Q: The target is bis(5'-nucleosyl)-tetraphosphatase (symmetrical) from Lactobacillales: MTEIKYTHDYFPGNNREELIRKIKNSLSDFRFKHVLGVEKTAIKLAQQNDYNCEKASIAGLVHDYAKERSAEEFKQVIINNNLDRDLLKWNNFVWHGVVGAEIVKTELGITNEDILNAIRNHTIGAAQMSMLDKIIYVADFIEPGRSFPGVEQARQIAKENLDKAVAFETKHTLEYLMKENKTIYPAAILTYNSYVAEDSNGGF

The starting antibody Fv is: VH: EVQLVQSGAEVKKPGASVKVSCKASGYTFTDYRMHWVRQAPGQGLEWIGGIFDDDGETIYRRKFQGRVTMTADTSTSTVYMELSSLRSEDTAVYYCARLPGSAFDYWGQGTLVTVSS VL: DVQVTQSPSSLSASVGDRVTITCRSSQSLDDDDFDNSLSWYLHKPGKAPQLLIYEVKDRASGVPDRFSGSGSGTDFTLTISSLQPEDFATYYCMQSMGYTKTFGQGTKVEIK

Here is the predicted structure of the unmutated complex.
Amino acid sequence: MTEIKYTHDYFPGNNREELIRKIKNSLSDFRFKHVLGVEKTAIKLAQQNDYNCEKASIAGLVHDYAKERSAEEFKQVIINNNLDRDLLKWNNFVWHGVVGAEIVKTELGITNEDILNAIRNHTIGAAQMSMLDKIIYVADFIEPGRSFPGVEQARQIAKENLDKAVAFETKHTLEYLMKENKTIYPAAILTYNSYVAEDSNGGF
Amino acid sequence: EVQLVQSGAEVKKPGASVKVSCKASGYTFTDYRMHWVRQAPGQGLEWIGGIFDDDGETIYRRKFQGRVTMTADTSTSTVYMELSSLRSEDTAVYYCARLPGSAFDYWGQGTLVTVSS
Amino acid sequence: DVQVTQSPSSLSASVGDRVTITCRSSQSLDDDDFDNSLSWYLHKPGKAPQLLIYEVKDRASGVPDRFSGSGSGTDFTLTISSLQPEDFATYYCMQSMGYTKTFGQGTKVEIK
């Protein structure tokens, strides 16, 4: 794989190796391998879509930075940063993206809003996703370590069309949540209406 | 019909290498990832690793890291597993198995590798 | 690393018996991570393993209704409602967790 040189525009540290070290120190071995897989996939998707590979690399590496933080820490961040108090009723599924972006900003000094939004939206998506949002959303779903039914189909779709991969992922995730009788965060329906729905309502 | 056909049995000395092949048919080869599982005599099934993307990227169980290499040849729909620095405890039946998600749906017939002095 | 333990390690049963095999993982299947799954396999000496159950409870194509899977968290069960002559074999569960695939040690089901 082509080595990505960091320009200091997005991560204020010295280089990618410093960022890797910070990520490794924050995560279990399993989650760290996942993050490396997401970075690799995000770079490939960025190349395919003529997008900034440095941004894709950084966003991929940091998207789960806070994944393994305690519920107490997330709640403290919500309160201390005056985030939407509705977040307090949710859990890590929502928090590691939405609240995790604040932790990344504070602890890693990353302030680029494209990167921070890619973290916020990487699990649930959004009604309006940037190219970086789509890249990280899909990369998290198809990175080489994923092994769920349908992942190979998702990988093939992503090679050909990123927006179709977003749609496939969104439908698959909602089907899983419904099959397992899991809570669906309301914003996930907005993602579905924007990227999956094909009826005459145009998503709304 | 999906079929995974493996190469024949091998007898090797300690320290040697073995390369086992697995030829796939009955499906689009690049749509599915191939993994390897072994069973030593009197033991259970043990996952070794697999090839899991079109670029030939691999993941190996830690205990095999550095001794195993898995490759694929898309032109012949064949995957290979090479295990080096063989030890007597590597005596086992080696299976290739297809992974369409989180479970192995089709398996090769197995290849007995015997490591003996 | 994930440890997967089956119980019992062996059992004797007659044709027609209801058989229950359990599989316990040292790490919970996190329901928020749909990568994480448990599957069941049948294995006879000299034959390739055969997939019975994937995603905890879904029967693979061609697997008879007498096989069912259940469970959540760390505890999973394979049930054979009425044992048939062809069901005498060794059964393995496998946990898939991210990159890793971990088999239980196996449960040998023998004819009484």

A: All structures and effects on binding discussed here are inferred by computation, not measured.

Q: With each chain numbered sequentially, the first step is heavy Phe52→Ile in CDR-H2. What happens?

A: It is predicted to boost binding and becomes the working design. Both side chains rest against target Pro144, but now heavy Asp53 does too, and heavy Asp55 gains a salt bridge to target Lys40. The smaller hydrophobic group may let the loop settle closer.

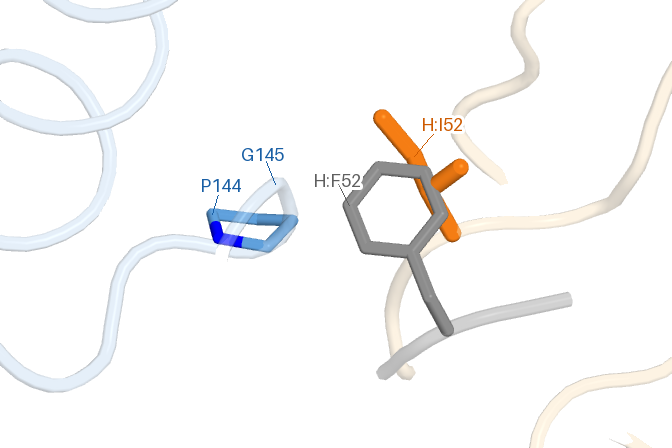
Heavy Phe52→Ile, with the old side chain gray, the new one orange, and target Pro144 and Gly145 blue. Dashes in these pictures mark polar contacts in a single prediction; the text follows the consensus of the predictions, so the two can differ.

Q: What about light Asp35→Gly in CDR-L1?

A: Computed binding goes up sharply, and the replacement is kept. Aspartate has a salt bridge to target Arg146 and a backbone hydrogen bond with target Ser147, whereas glycine only grazes target Tyr176. However, light Phe34 and Ser96 gain contacts with aspartate's former partners, so removing the side chain may help its neighbors fit.

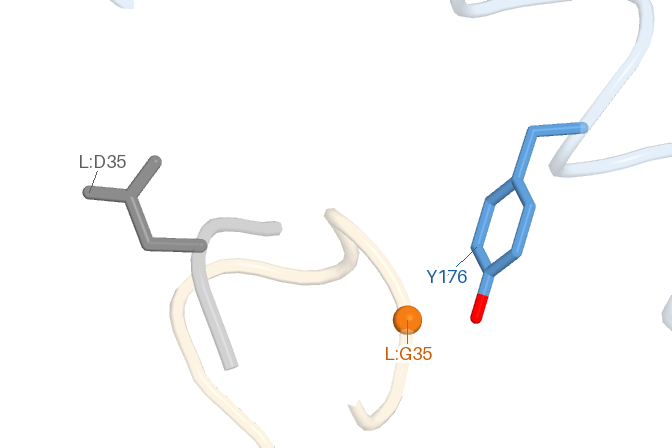
Light Asp35→Gly near target Tyr176, with the old binder overlaid on the new pose.

Q: How does light Tyr99→Asn in CDR-L3 fare?

A: It ranks far lower, so tyrosine stays. Tyrosine lies against target Lys33, Pro144 and Gly145 and hydrogen-bonds to target Glu143. Asparagine makes only glancing contact, probably because it is too short to span that patch.

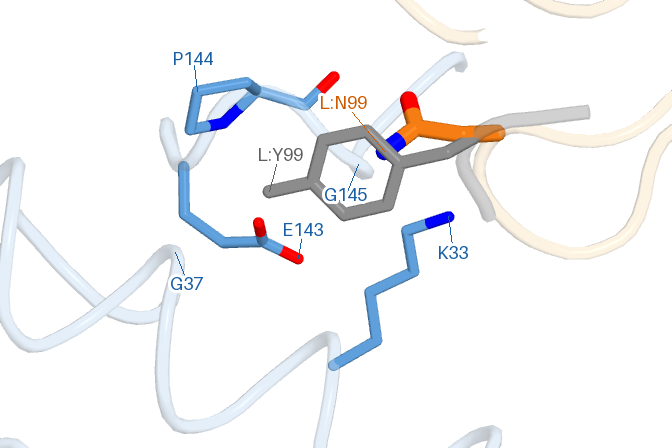
Light Tyr99→Asn with target Lys33, Glu143, Pro144 and Gly145.

Q: And heavy Asp54→Asn in CDR-H2?

A: Predicted affinity is lower than the working design's. The salt bridge to target Lys159 dwindles to a faint contact. Since the two side chains are similar in size, the missing charge is the likely cause.

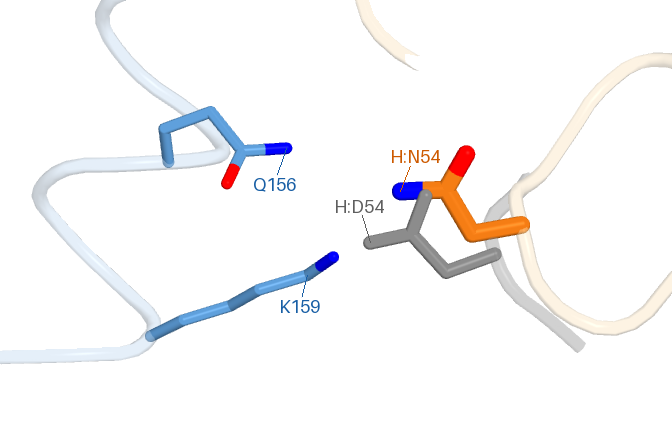
Heavy Asp54→Asn beside target Gln156 and Lys159.

Q: What does light Gly98→Trp do in CDR-L3?

A: The calculation disfavors it. Glycine hardly meets the target, while tryptophan presses against target Phe30, His34 and Arg146. Meanwhile, light Met97 loses its hold on target Phe30, suggesting that the added bulk displaces a useful neighbor.

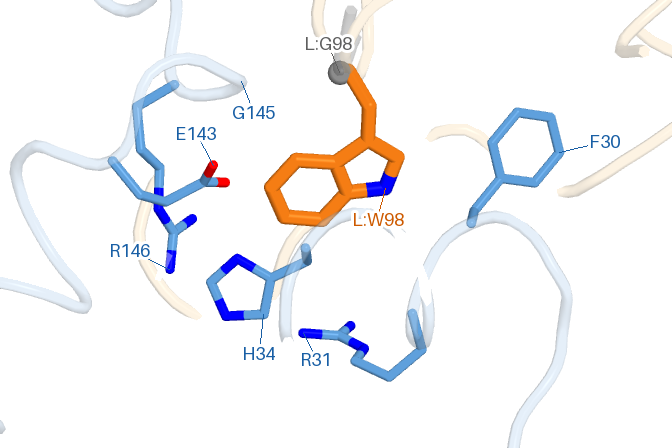
Light Gly98→Trp with target Phe30, His34 and Arg146.

Q: What comes of light Phe34→Asn in CDR-L1?

A: Computed binding goes down. Phenylalanine nestles among target Phe141, Arg146 and Phe148, and asparagine retains only the arginine contact. A small polar amide seems a poor partner for those aromatic rings.

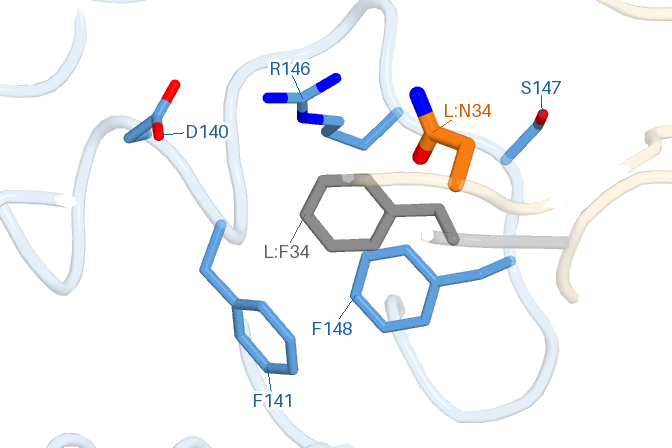
Light Phe34→Asn with target Phe141, Arg146 and Phe148.

Q: And light Phe34→Trp at the same position?

A: This also ranks lower, so phenylalanine remains. Tryptophan keeps the same partners, although light Asp32 loses a salt bridge to target Arg31, as it does with asparagine. The site may suit phenylalanine's size, but the direct contacts do not explain the drop.

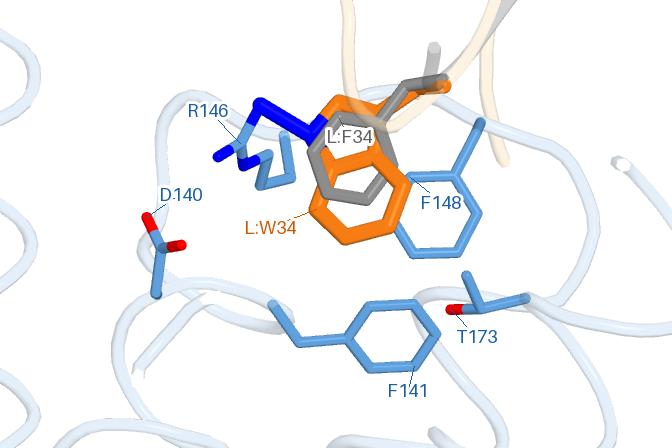
Light Phe34→Trp with target Phe141, Arg146, Phe148 and Thr173.

Q: What is the effect of heavy Gly101→Ser in CDR-H3?

A: Predicted affinity is about the same, and the working design keeps glycine. Either residue merely brushes target Ser147 and Phe148, so the added hydroxyl appears to offer little.

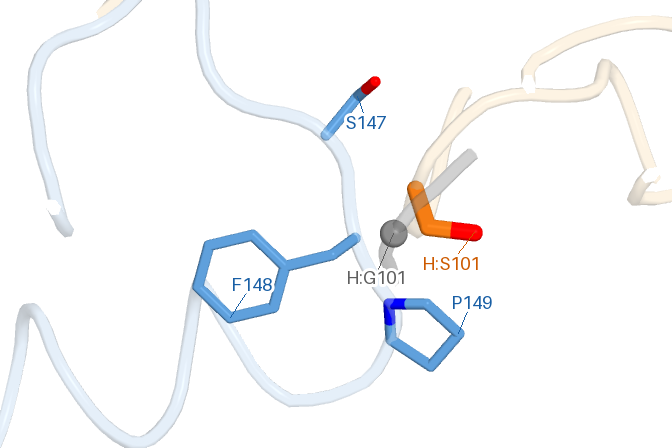
Heavy Gly101→Ser near target Ser147, Phe148 and Pro149.

Q: The next step is heavy Asp31→Ile in CDR-H1. How does it rank?

A: It ranks higher and is carried forward. Aspartate scarcely reaches target Glu152, whereas isoleucine sits against it. That glutamate also gains packing from heavy Tyr32 and a hydrogen bond from the heavy Gly101 backbone. Removing a negative charge near an acidic residue plausibly allows a snugger fit.

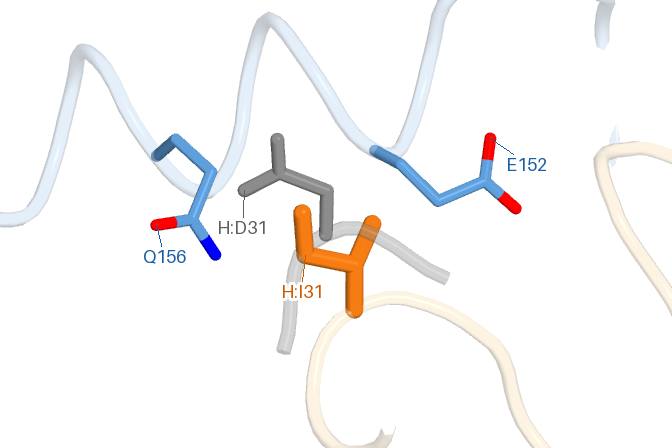
Heavy Asp31→Ile beside target Glu152 and Gln156.

Q: How about light Asp31→Glu in CDR-L1?

A: Computed binding is essentially unchanged, so aspartate stays. Its salt bridge to target Arg31 gives way to a backbone hydrogen bond. Light Asp33 gains a salt bridge to target Arg146 while light Asp32 loses one to target Lys67, and these exchanges may cancel.

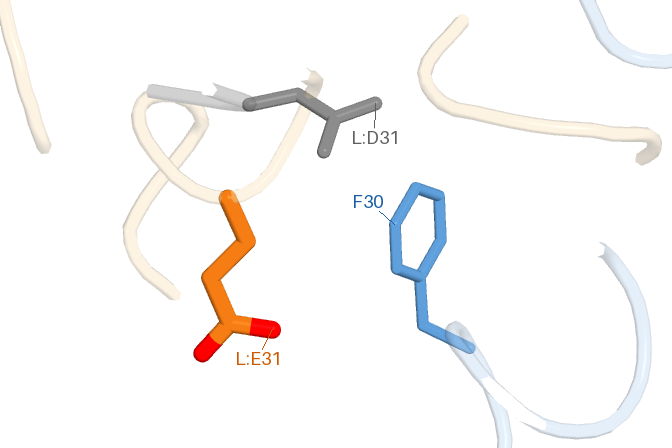
Light Asp31→Glu near target Phe30, with the old binder overlaid on the new pose.

Q: Back in CDR-H1, what does heavy Ile31→Thr do?

A: It is predicted to diminish binding. Threonine only skims target Glu152, and the hydrogen bond from heavy Gly101 disappears, although heavy Arg33 gains a salt bridge to that glutamate. Being uncharged is apparently not enough here, and isoleucine's larger nonpolar surface probably matters too.

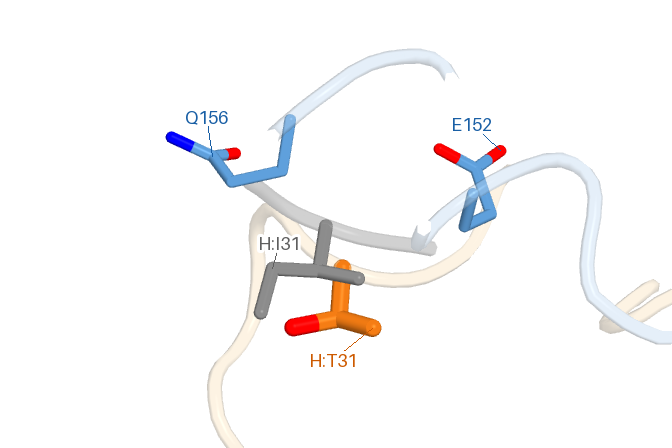
Heavy Ile31→Thr beside target Glu152 and Gln156.

Q: What happens with heavy Asp53→Gln in CDR-H2?

A: Predicted affinity is much lower. Aspartate forms a salt bridge with target Lys40, but glutamine finds no stable partner. Heavy Ile31 and Ile52 also lose their packing, which suggests a disturbance reaching beyond this loop.

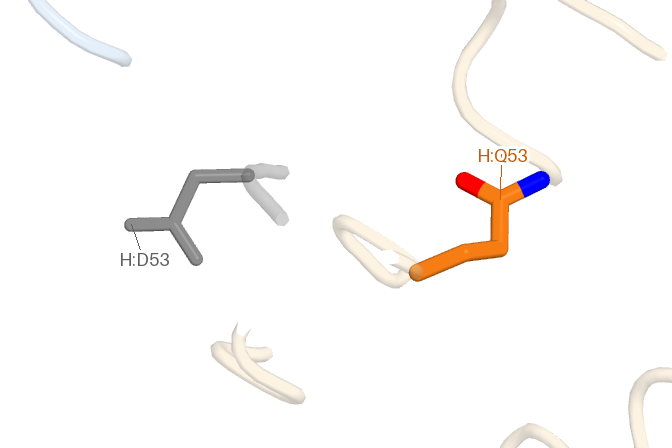
Heavy Asp53→Gln, with the old binder overlaid on the new pose and no target residue close enough to show.

Q: Next door, how does heavy Ile52→Pro fare?

A: It ranks far lower, and isoleucine is retained. Isoleucine rests on target Pro144, but the proline variant cannot be placed reliably on the target, so its contacts are unknown. Proline restricts the backbone and lacks an amide hydrogen, which may distort the loop.

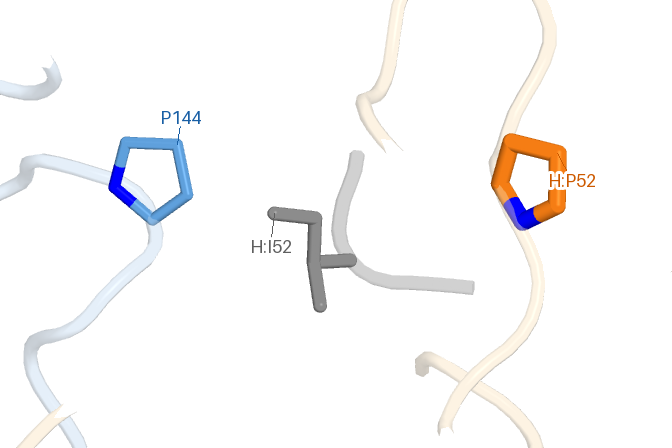
Heavy Ile52→Pro near target Pro144, with the variant overlaid on the earlier design's pose.

Q: And heavy Asp53→Glu?

A: It too is strongly disfavored by the calculation, leaving aspartate in place. Glutamate keeps the charge, yet leans on target Pro144 instead of pairing with target Lys40, and heavy Ile31 and Gly101 lose their contacts with target Glu152. The position seems to need aspartate's short reach, since charge alone does not suffice.

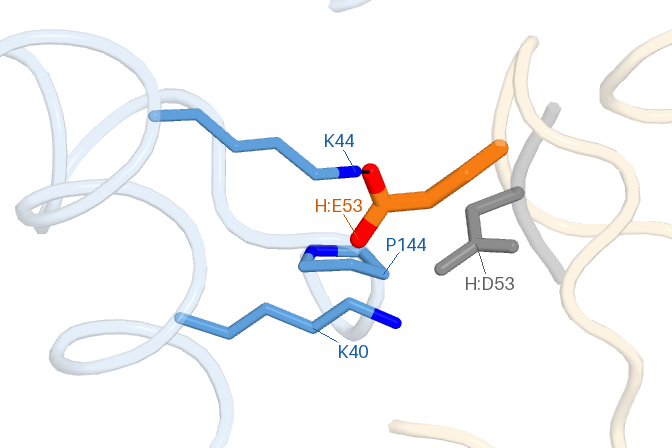
Heavy Asp53→Glu with target Lys40, Lys44 and Pro144.

Q: What follows from heavy Pro100→Lys in CDR-H3?

A: Predicted affinity is higher, and lysine joins the working design. Both residues only graze target Glu152, so the contacts do not account for the gain. A freer backbone or a positive charge near that glutamate could contribute.

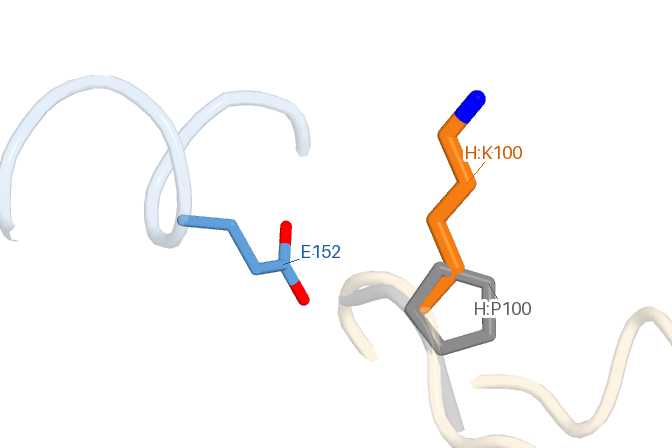
Heavy Pro100→Lys near target Glu152.

Q: How does light Met97→Phe in CDR-L3 compare?

A: It ranks about level, so methionine stays. Both side chains lie against target Phe30, and an added contact between light Asp32 and target Phe93 brings no clear benefit. Either hydrophobic group seems to serve here.

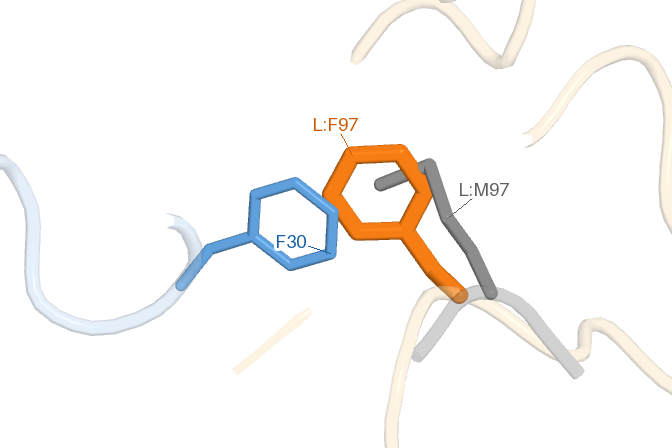
Light Met97→Phe beside target Phe30.

Q: Which design ranks highest overall?

A: The one combining heavy Asp31→Ile/Phe52→Ile/Pro100→Lys with light Asp35→Gly. It ranks far higher than the start, and its interface is predicted with confidence. Its sequence is: VH: EVQLVQSGAEVKKPGASVKVSCKASGYTFTIYRMHWVRQAPGQGLEWIGGIIDDDGETIYRRKFQGRVTMTADTSTSTVYMELSSLRSEDTAVYYCARLKGSAFDYWGQGTLVTVSS VL: DVQVTQSPSSLSASVGDRVTITCRSSQSLDDDDFGNSLSWYLHKPGKAPQLLIYEVKDRASGVPDRFSGSGSGTDFTLTISSLQPEDFATYYCMQSMGYTKTFGQGTKVEIK

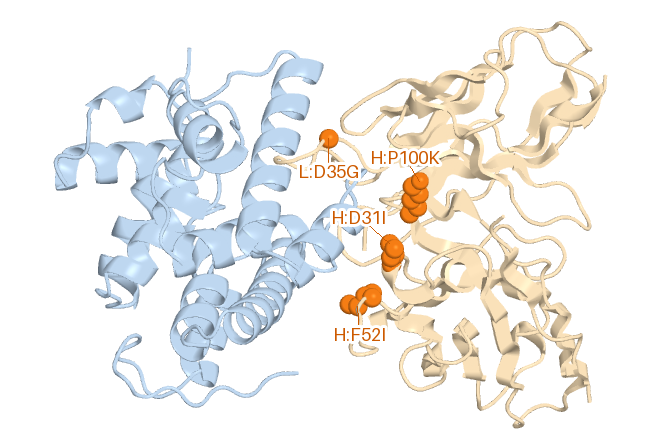
The whole final complex, with the target pale blue, the binder pale orange, and side chains that differ from the start as orange spheres.

Q: What does this target want from a binder?

A: The predictions favor close packing around the target loop from Glu143 to Pro149. That means tyrosine at light 99 for its ring and hydrogen bonds, isoleucine at heavy 52 against target Pro144, and phenylalanine at light 34 against target Phe141 and Phe148, with glycine beside it at light 35. They also favor aspartates at heavy 53 and 54, paired with target Lys40 and Lys159. Near target Glu152, they prefer nonpolar isoleucine at heavy 31 and lysine over proline at heavy 100, while target Phe30 accepts either methionine or phenylalanine at light 97.

They disfavor trading light Phe34 or Tyr99 for a small amide, putting tryptophan at light 34 or 98, neutralizing heavy Asp54, lengthening heavy Asp53, and placing proline at heavy 52.